Nanobody substitutions against Hemolysin A

The target is bacterial Hemolysin A: MSKKERLDKLLVEKGLVKSRERAKALIMAGKVLVNGQVVDKAGASVLPDAVIEIKGDDIPYVSRGGLKLETAIKEFELKVEGFTCLDIGASTGGFTDCLLQHGAKKVYAVDVGKGQLDWKLRNDPRVISIEQFNARYLTEKEIPEKVDLIVIDVSFISLTKILPVVKQFLKSEGKIVALIKPQFELTKKEVDRGKGVIRNSELHKKAIEKILNFSREIGLYPENLTLSKPRGPKGNKEFLVLLSQIMEDDKVKEEDILGVVSKED

The starting nanobody, numbered sequentially along its chain, is: QGQLVESGGGLVQPGGSLRLSCADAGSGSSNYHKAWYRQAPGKERELVARITVLGITFYADFVKGRFTISRDNAKSTLYLQMNSLKPEDTAMYYCARIRGGAGGEVAYWGQGTRVTVSA

Computed backbone of the complex, before any changes:
Amino acid sequence: MSKKERLDKLLVEKGLVKSRERAKALIMAGKVLVNGQVVDKAGASVLPDAVIEIKGDDIPYVSRGGLKLETAIKEFELKVEGFTCLDIGASTGGFTDCLLQHGAKKVYAVDVGKGQLDWKLRNDPRVISIEQFNARYLTEKEIPEKVDLIVIDVSFISLTKILPVVKQFLKSEGKIVALIKPQFELTKKEVDRGKGVIRNSELHKKAIEKILNFSREIGLYPENLTLSKPRGPKGNKEFLVLLSQIMEDDKVKEEDILGVVSKED
Amino acid sequence: QGQLVESGGGLVQPGGSLRLSCADAGSGSSNYHKAWYRQAPGKERELVARITVLGITFYADFVKGRFTISRDNAKSTLYLQMNSLKPEDTAMYYCARIRGGAGGEVAYWGQGTRVTVSA
């Protein structure tokens, strides 16, 4: 009959951590999985033969979403230092984390989910978490000021439903970085043909044009466009657009779209 | 974990140059933001420069264009080119891996390499 043992001690015995003090910290941070389940109680007892994993933090942000926004910061040469930002579709907080690491002074993190935001981000005094909230219904009650930068990473909804709402919170000189996800902009028929994966560059172009044209109609002008890296779930190509309220900033032409959809990552 | 191993420190005259290297061949090296910190005698360790996974750089104000951070993921190596060195730059210089979350805390430190700037 196997005897249970304290999880923190077992982590050290298995060579997964250097000390019990570190083991306790990881356990309490929710970084330890026992047989596939998070165990976050410091005194937990487990069988010695349990499968124990430590959640890696071998990505530079709390989620891969942070890499997508870093791509935009690099390719669009964005200065984020000192900005107040609005993160739409925050989820675990990849975009929020990226903004903070690049010098943002305040981030409103909006998400429909409950408790999705990484614990350290939730407790950061620069982060205002607005959870269990559908961004389509944002008002000044939730966002009581205009912001310098809005970043958008949403799924299962067209950007055409989000952009008109969030535009009202943008300073005159402010900008929007949005992920264009073709699978959420095309018709059901077009998406179903690839079982949720859009591989056709003509369909990529169609999705991009839909968003660029809609943006122009509501006074948001495409300043720049690039391929997002890494790819989205299921391997879908996604695209980053930089939008401005200044008409003279409209610089994305058909040739730019053609160049972006033909890129290999 | 891997080992972070700094090299390239030494004695140099004011106005001189040094190139620091940090070998970081451990698992996942290319997925970390990386940084150089320094610590002068009797002072706290302070950030010198940071470089993100995609190569975006940040510099402490005291650098004033004199230092350049770079990374070569193929060689798993981080560099700090230090030009126009001043006596105030005398310190132990540490390589660091930066983890995600809460503004990018240091995950791992190197042992350091000493830089001395004196006539």

All structures and binding effects described here come from computational prediction, and none has been measured.

1. Problem: Binder Leu54, in CDR2, rests against target Glu70 and Lys74 and hydrogen-bonds to both through its backbone. What does Leu54Tyr do? Solution: It gives a predicted loss of affinity, so the starting design remains the parent sequence. The variant has no reliable bound pose, but the larger aromatic ring may fit poorly against this target helix.

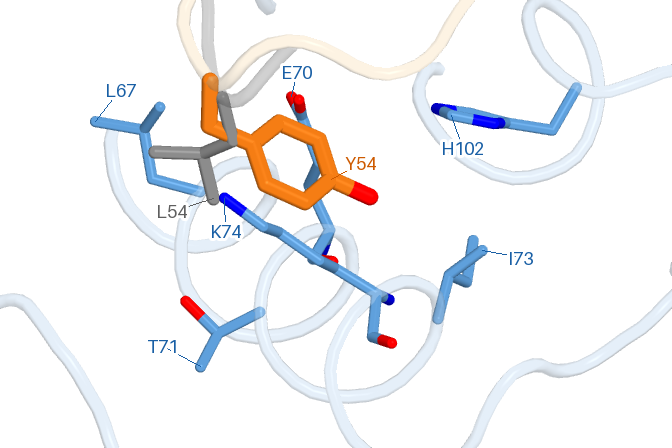
Leu54Tyr laid onto the parent pose near target Glu70 and Lys74, with the old side chain gray, the new one orange and target residues blue. Throughout, dashed lines are the polar contacts of just the one model drawn; the description keeps to bonds found in a majority of the models.

2. Problem: Leu54Ile keeps the size and hydrophobicity of the binder side chain beside target Glu70 and Lys74. Are the two isomers interchangeable? Solution: Isoleucine is expected to reduce affinity, and leucine stays. The model cannot place this design with confidence. Branching closer to the backbone may disturb the packing or the backbone hydrogen bonds.

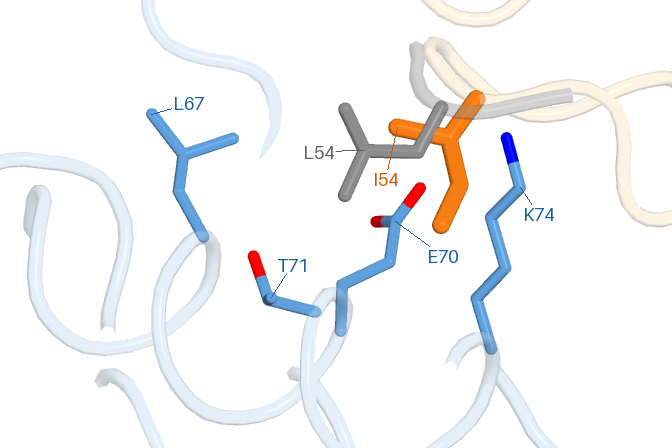
Leu54Ile with target Leu67, Glu70, Thr71 and Lys74.

3. Problem: Binder Gly28, in CDR1, makes no consistent contact with the target. What happens when Gly28Asn adds a side chain? Solution: The result is a predicted gain, and this design becomes the parent sequence. Asn28 only grazes target Asp58. Elsewhere, binder Ala102 gains contact with target Leu121, while binder Gly101 loses its backbone hydrogen bond to target Asp97. These contacts do not clearly explain the gain.

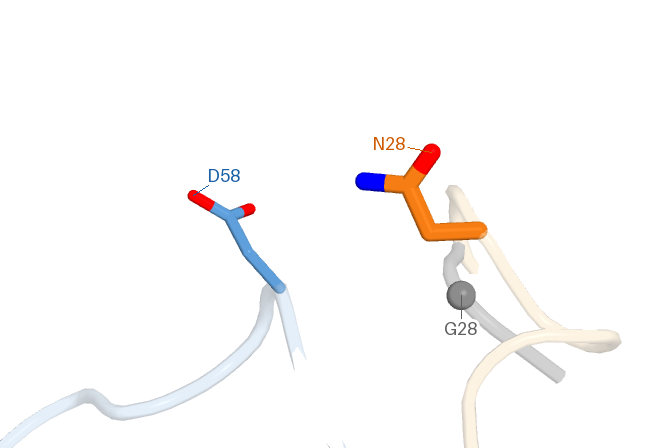
Gly28Asn beside target Asp58.

4. Problem: Binder His33 lies against target Pro60 and Tyr61 and hydrogen-bonds to Tyr61 and Gln101. Binder Gly100, in CDR3, brushes target Gly56, Ile59 and Pro60. How do His33Met and Gly100Asn fare together? Solution: The pair brings a large predicted loss and is dropped. No dependable pose emerges. Methionine cannot reproduce the hydrogen bonds of the histidine ring, and asparagine may crowd the target loop, but their effects cannot be separated.

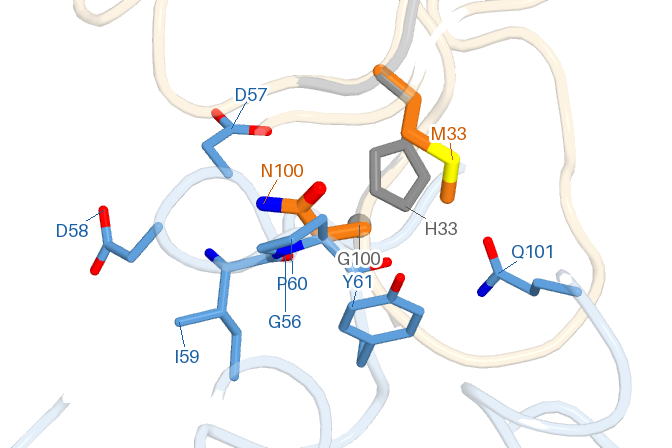
His33Met and Gly100Asn laid onto the parent pose, with target Gly56 through Tyr61 and Gln101.

5. Problem: Binder Asn31, in CDR1, lightly touches target Asp58 and Pro60. What follows from placing a positive charge there with Asn31Arg? Solution: Affinity is expected to fall sharply, so the parent sequence is unchanged. The bound arrangement is uncertain. Although the charge complements the nearby aspartate, the bulky guanidinium group may be hard to accommodate.

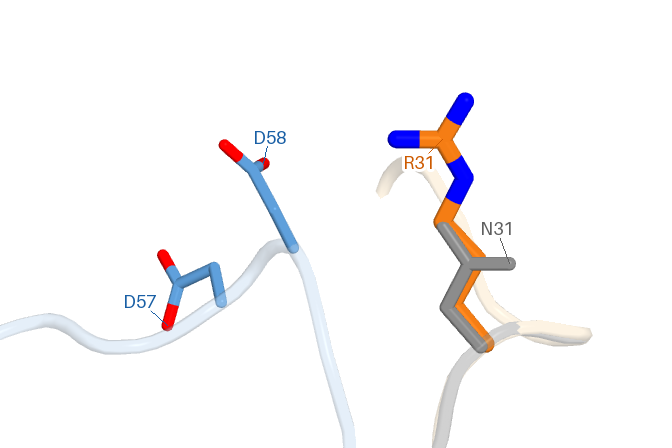
Asn31Arg laid onto the parent pose near target Asp57 and Asp58.

6. Problem: Binder Leu54 now sits against target Glu70 and Thr71, retaining its backbone hydrogen bonds, while binder Ala102 in CDR3 meets target Lys120 and Leu121. What is the effect of Leu54Gly with Ala102Gly? Solution: The predicted loss is large, and neither substitution is kept. The design lacks a trustworthy pose. Removing both side chains probably costs packing and loosens the loops, though either change could dominate.

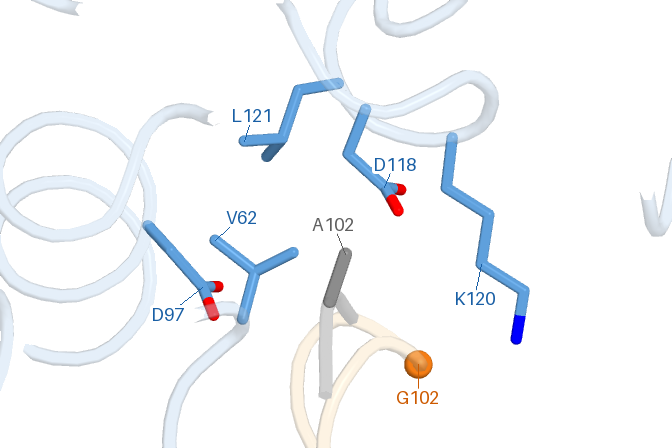
Ala102Gly laid onto the parent pose near target Val62, Lys120 and Leu121.

7. Problem: Binder Asn31 skims target Asp58 and Pro60, and binder Gly104 in CDR3 just reaches target Gln101. What do the longer side chains of Asn31Lys and Gly104Leu bring? Solution: Together they are expected to enhance affinity, and both enter the parent sequence. Lys31 settles against Asp58 and Leu104 against Gln101, while binder Thr52 stops packing against target Glu70. Lysine may suit the acidic loop with a slimmer tip than arginine, and leucine may fill spare space, but neither is tested alone.

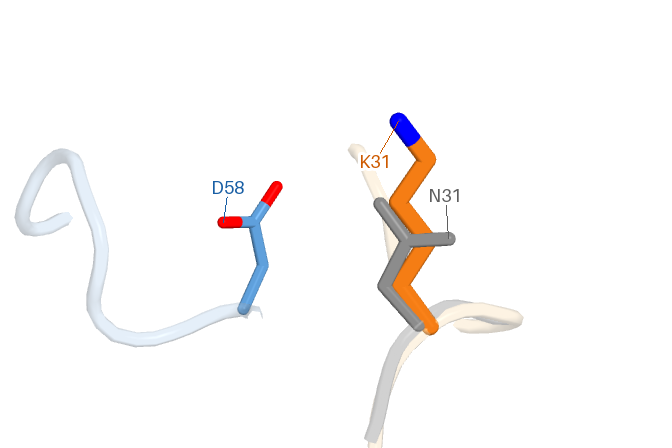
Asn31Lys beside target Asp58, with the previous binder laid onto the new pose.

8. Problem: Binder Arg50, in CDR2, hydrogen-bonds to the backbone of target Gln101. Can the shorter polar side chain of Arg50Asn serve? Solution: A large predicted loss keeps arginine in place. With no reliable pose to inspect, the likely explanation is that asparagine cannot reach the target backbone.

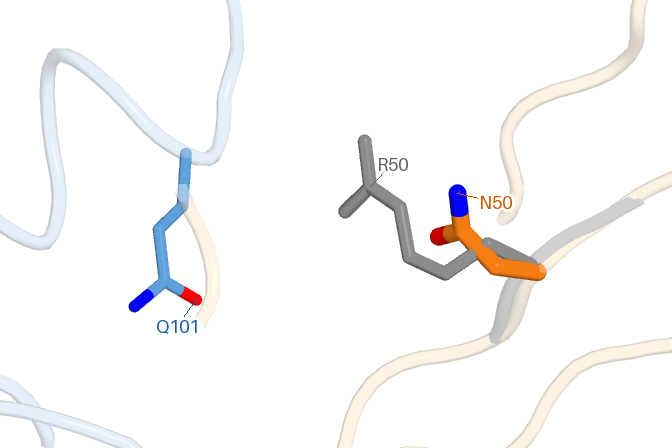
Arg50Asn laid onto the parent pose near target Gln101.

9. Problem: Binder Val53, in CDR2, leans on target Pro60. How does the extra carbon of Val53Ile affect this contact? Solution: It is expected to reduce affinity greatly, and valine stays. Ile53 still meets Pro60 and also reaches target Leu67, while binder Thr52 regains its packing against target Glu70. The added contacts do not explain the loss, although the larger side chain may strain a snug fit.

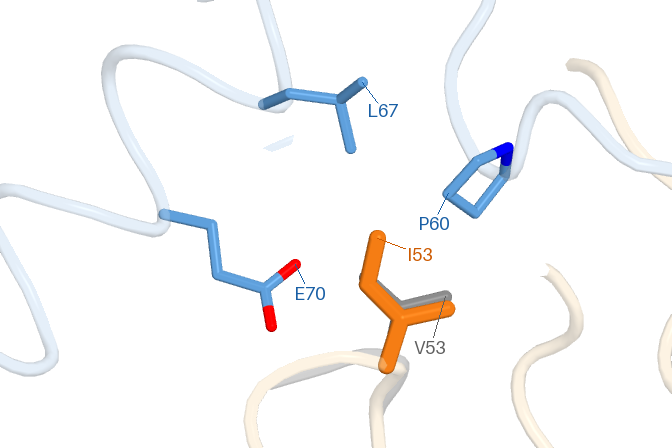
Val53Ile with target Pro60, Leu67 and Glu70.

10. Problem: Binder Ile56, also in CDR2, nestles among target Ile73, Lys74 and His102. How does this helical surface respond to Ile56Asn? Solution: The design shows a large predicted loss and is set aside. Its placement is unresolved, but a polar amide is probably a poor replacement for a hydrocarbon side chain next to Ile73 and the nonpolar stem of Lys74.

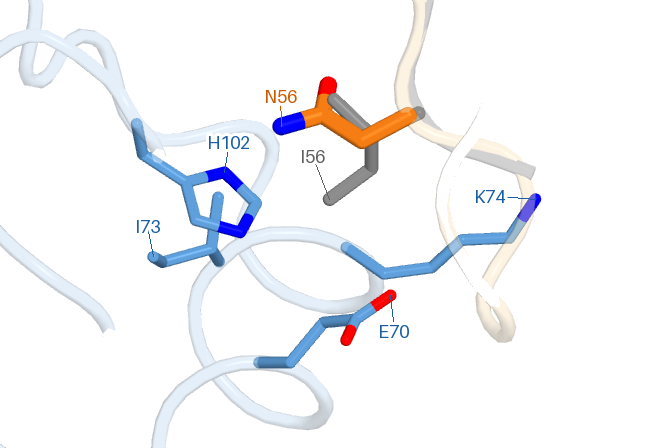
Ile56Asn laid onto the parent pose near target Ile73, Lys74 and His102.

11. Problem: Binder Tyr32, in CDR1, lies along target Asp57 and Asp58. What does Tyr32Asp do here? Solution: Predicted affinity drops steeply, and the parent sequence keeps tyrosine. The model finds no convincing pose. The substitution removes a ring and puts a negative charge beside two others, so repulsion is a plausible cause.

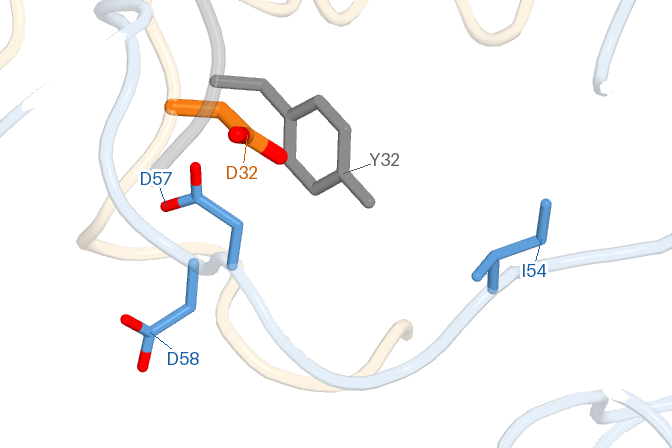
Tyr32Asp with target Ile54, Asp57 and Asp58.

12. Problem: In the current parent sequence, binder Leu54 contacts target Glu70, and its backbone bonds to Glu70 and Lys74. Does the polar side chain of Leu54Gln suit these charged neighbors? Solution: It produces a large predicted loss and is not kept. The pose is again uncertain. Taken with the other substitutions here, this suggests that both the shape and the hydrophobicity of leucine matter.

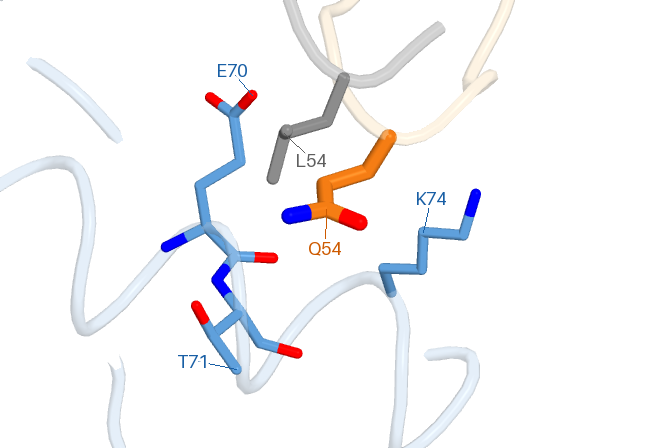
Leu54Gln with target Glu70, Thr71 and Lys74.

13. Problem: Tyr32His puts a smaller ring where binder Tyr32 meets target Asp57 and Asp58. How does it compare? Solution: Histidine gives a predicted gain and joins the parent sequence. His32 makes only glancing contact with Asp57. Binder Glu105 gains a salt bridge to target Lys18, while binder Arg99 loses its bridge to target Asp57 and binder Ser27 loses a hydrogen bond to target Glu53. These mixed changes leave the cause unclear, though a compact ring may let the binder settle differently without introducing the negative charge of aspartate.

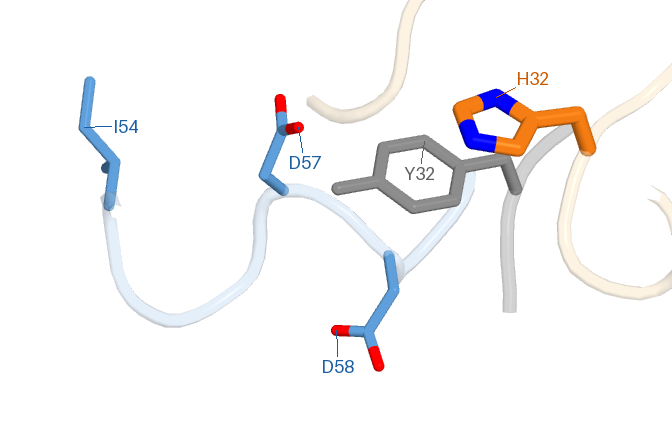
Tyr32His with target Ile54, Asp57 and Asp58.

14. Problem: Binder Val53 still rests on target Pro60. What happens when Val53Asn makes that position polar? Solution: The substitution is expected to reduce affinity substantially, so the parent sequence stands. No pose is well supported. Alongside the isoleucine result, this suggests a site that prefers a side chain both small and nonpolar.

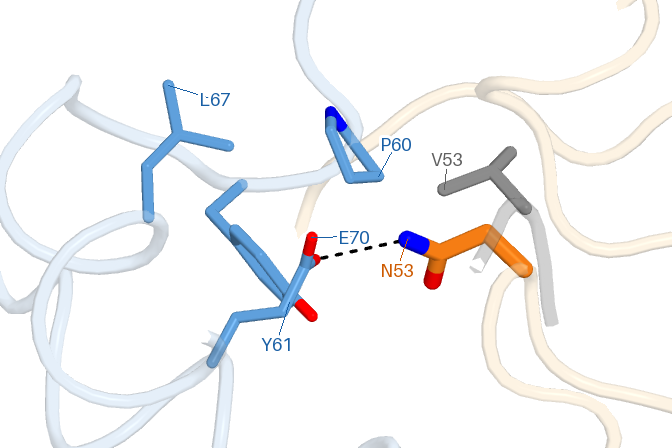
Val53Asn with target Pro60, Tyr61, Leu67 and Glu70.

The best of the series is design 13, which carries Gly28Asn, Asn31Lys, Tyr32His and Gly104Leu. It has a confidently modelled interface and a large predicted gain over the start.

Its sequence is: QGQLVESGGGLVQPGGSLRLSCADAGSNSSKHHKAWYRQAPGKERELVARITVLGITFYADFVKGRFTISRDNAKSTLYLQMNSLKPEDTAMYYCARIRGGAGLEVAYWGQGTRVTVSA

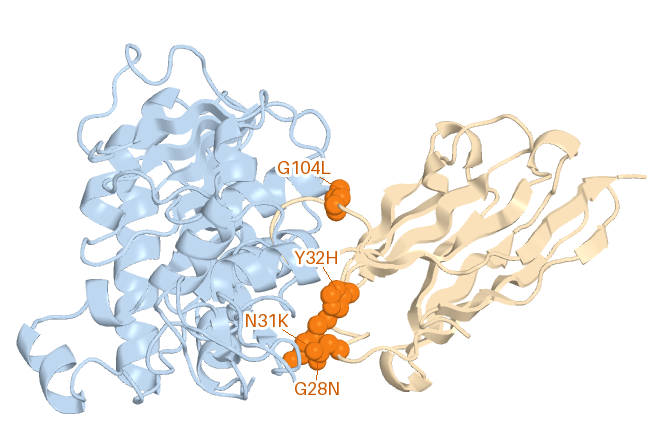
The final complex, with the target pale blue, the binder pale orange and side chains that differ from the start shown as orange spheres.

What does this target want from a binder? In CDR1, the predictions favor Asn28 and Lys31 against target Asp58, with the lysine forming a salt bridge. They also favor histidine at 32, and retaining His33 against target Pro60, Tyr61 and Gln101.

In CDR2, they favor closely fitted nonpolar side chains: Val53 on target Pro60, Leu54 on target Glu70 and Thr71, and Ile56 among target Ile73, Lys74 and His102. The long binder Arg50 reaches the target backbone at Gln101. Binder Thr52 and Phe58 contact target Glu70 and His102 respectively, but are never varied.

In CDR3, the best model places Ala102 against target Val62 and Lys120, Leu104 against target Gln101, and acidic Glu105 between target Lys18 and Lys120. Binder Gly101 and Gly103 add backbone hydrogen bonds.

The predictions disfavor polar amides at binder positions 53, 54 and 56, asparagine at 50, aspartate at 32 and arginine at 31. Even isoleucine at 53 or 54 is expected to reduce affinity, so shape appears to matter alongside chemistry.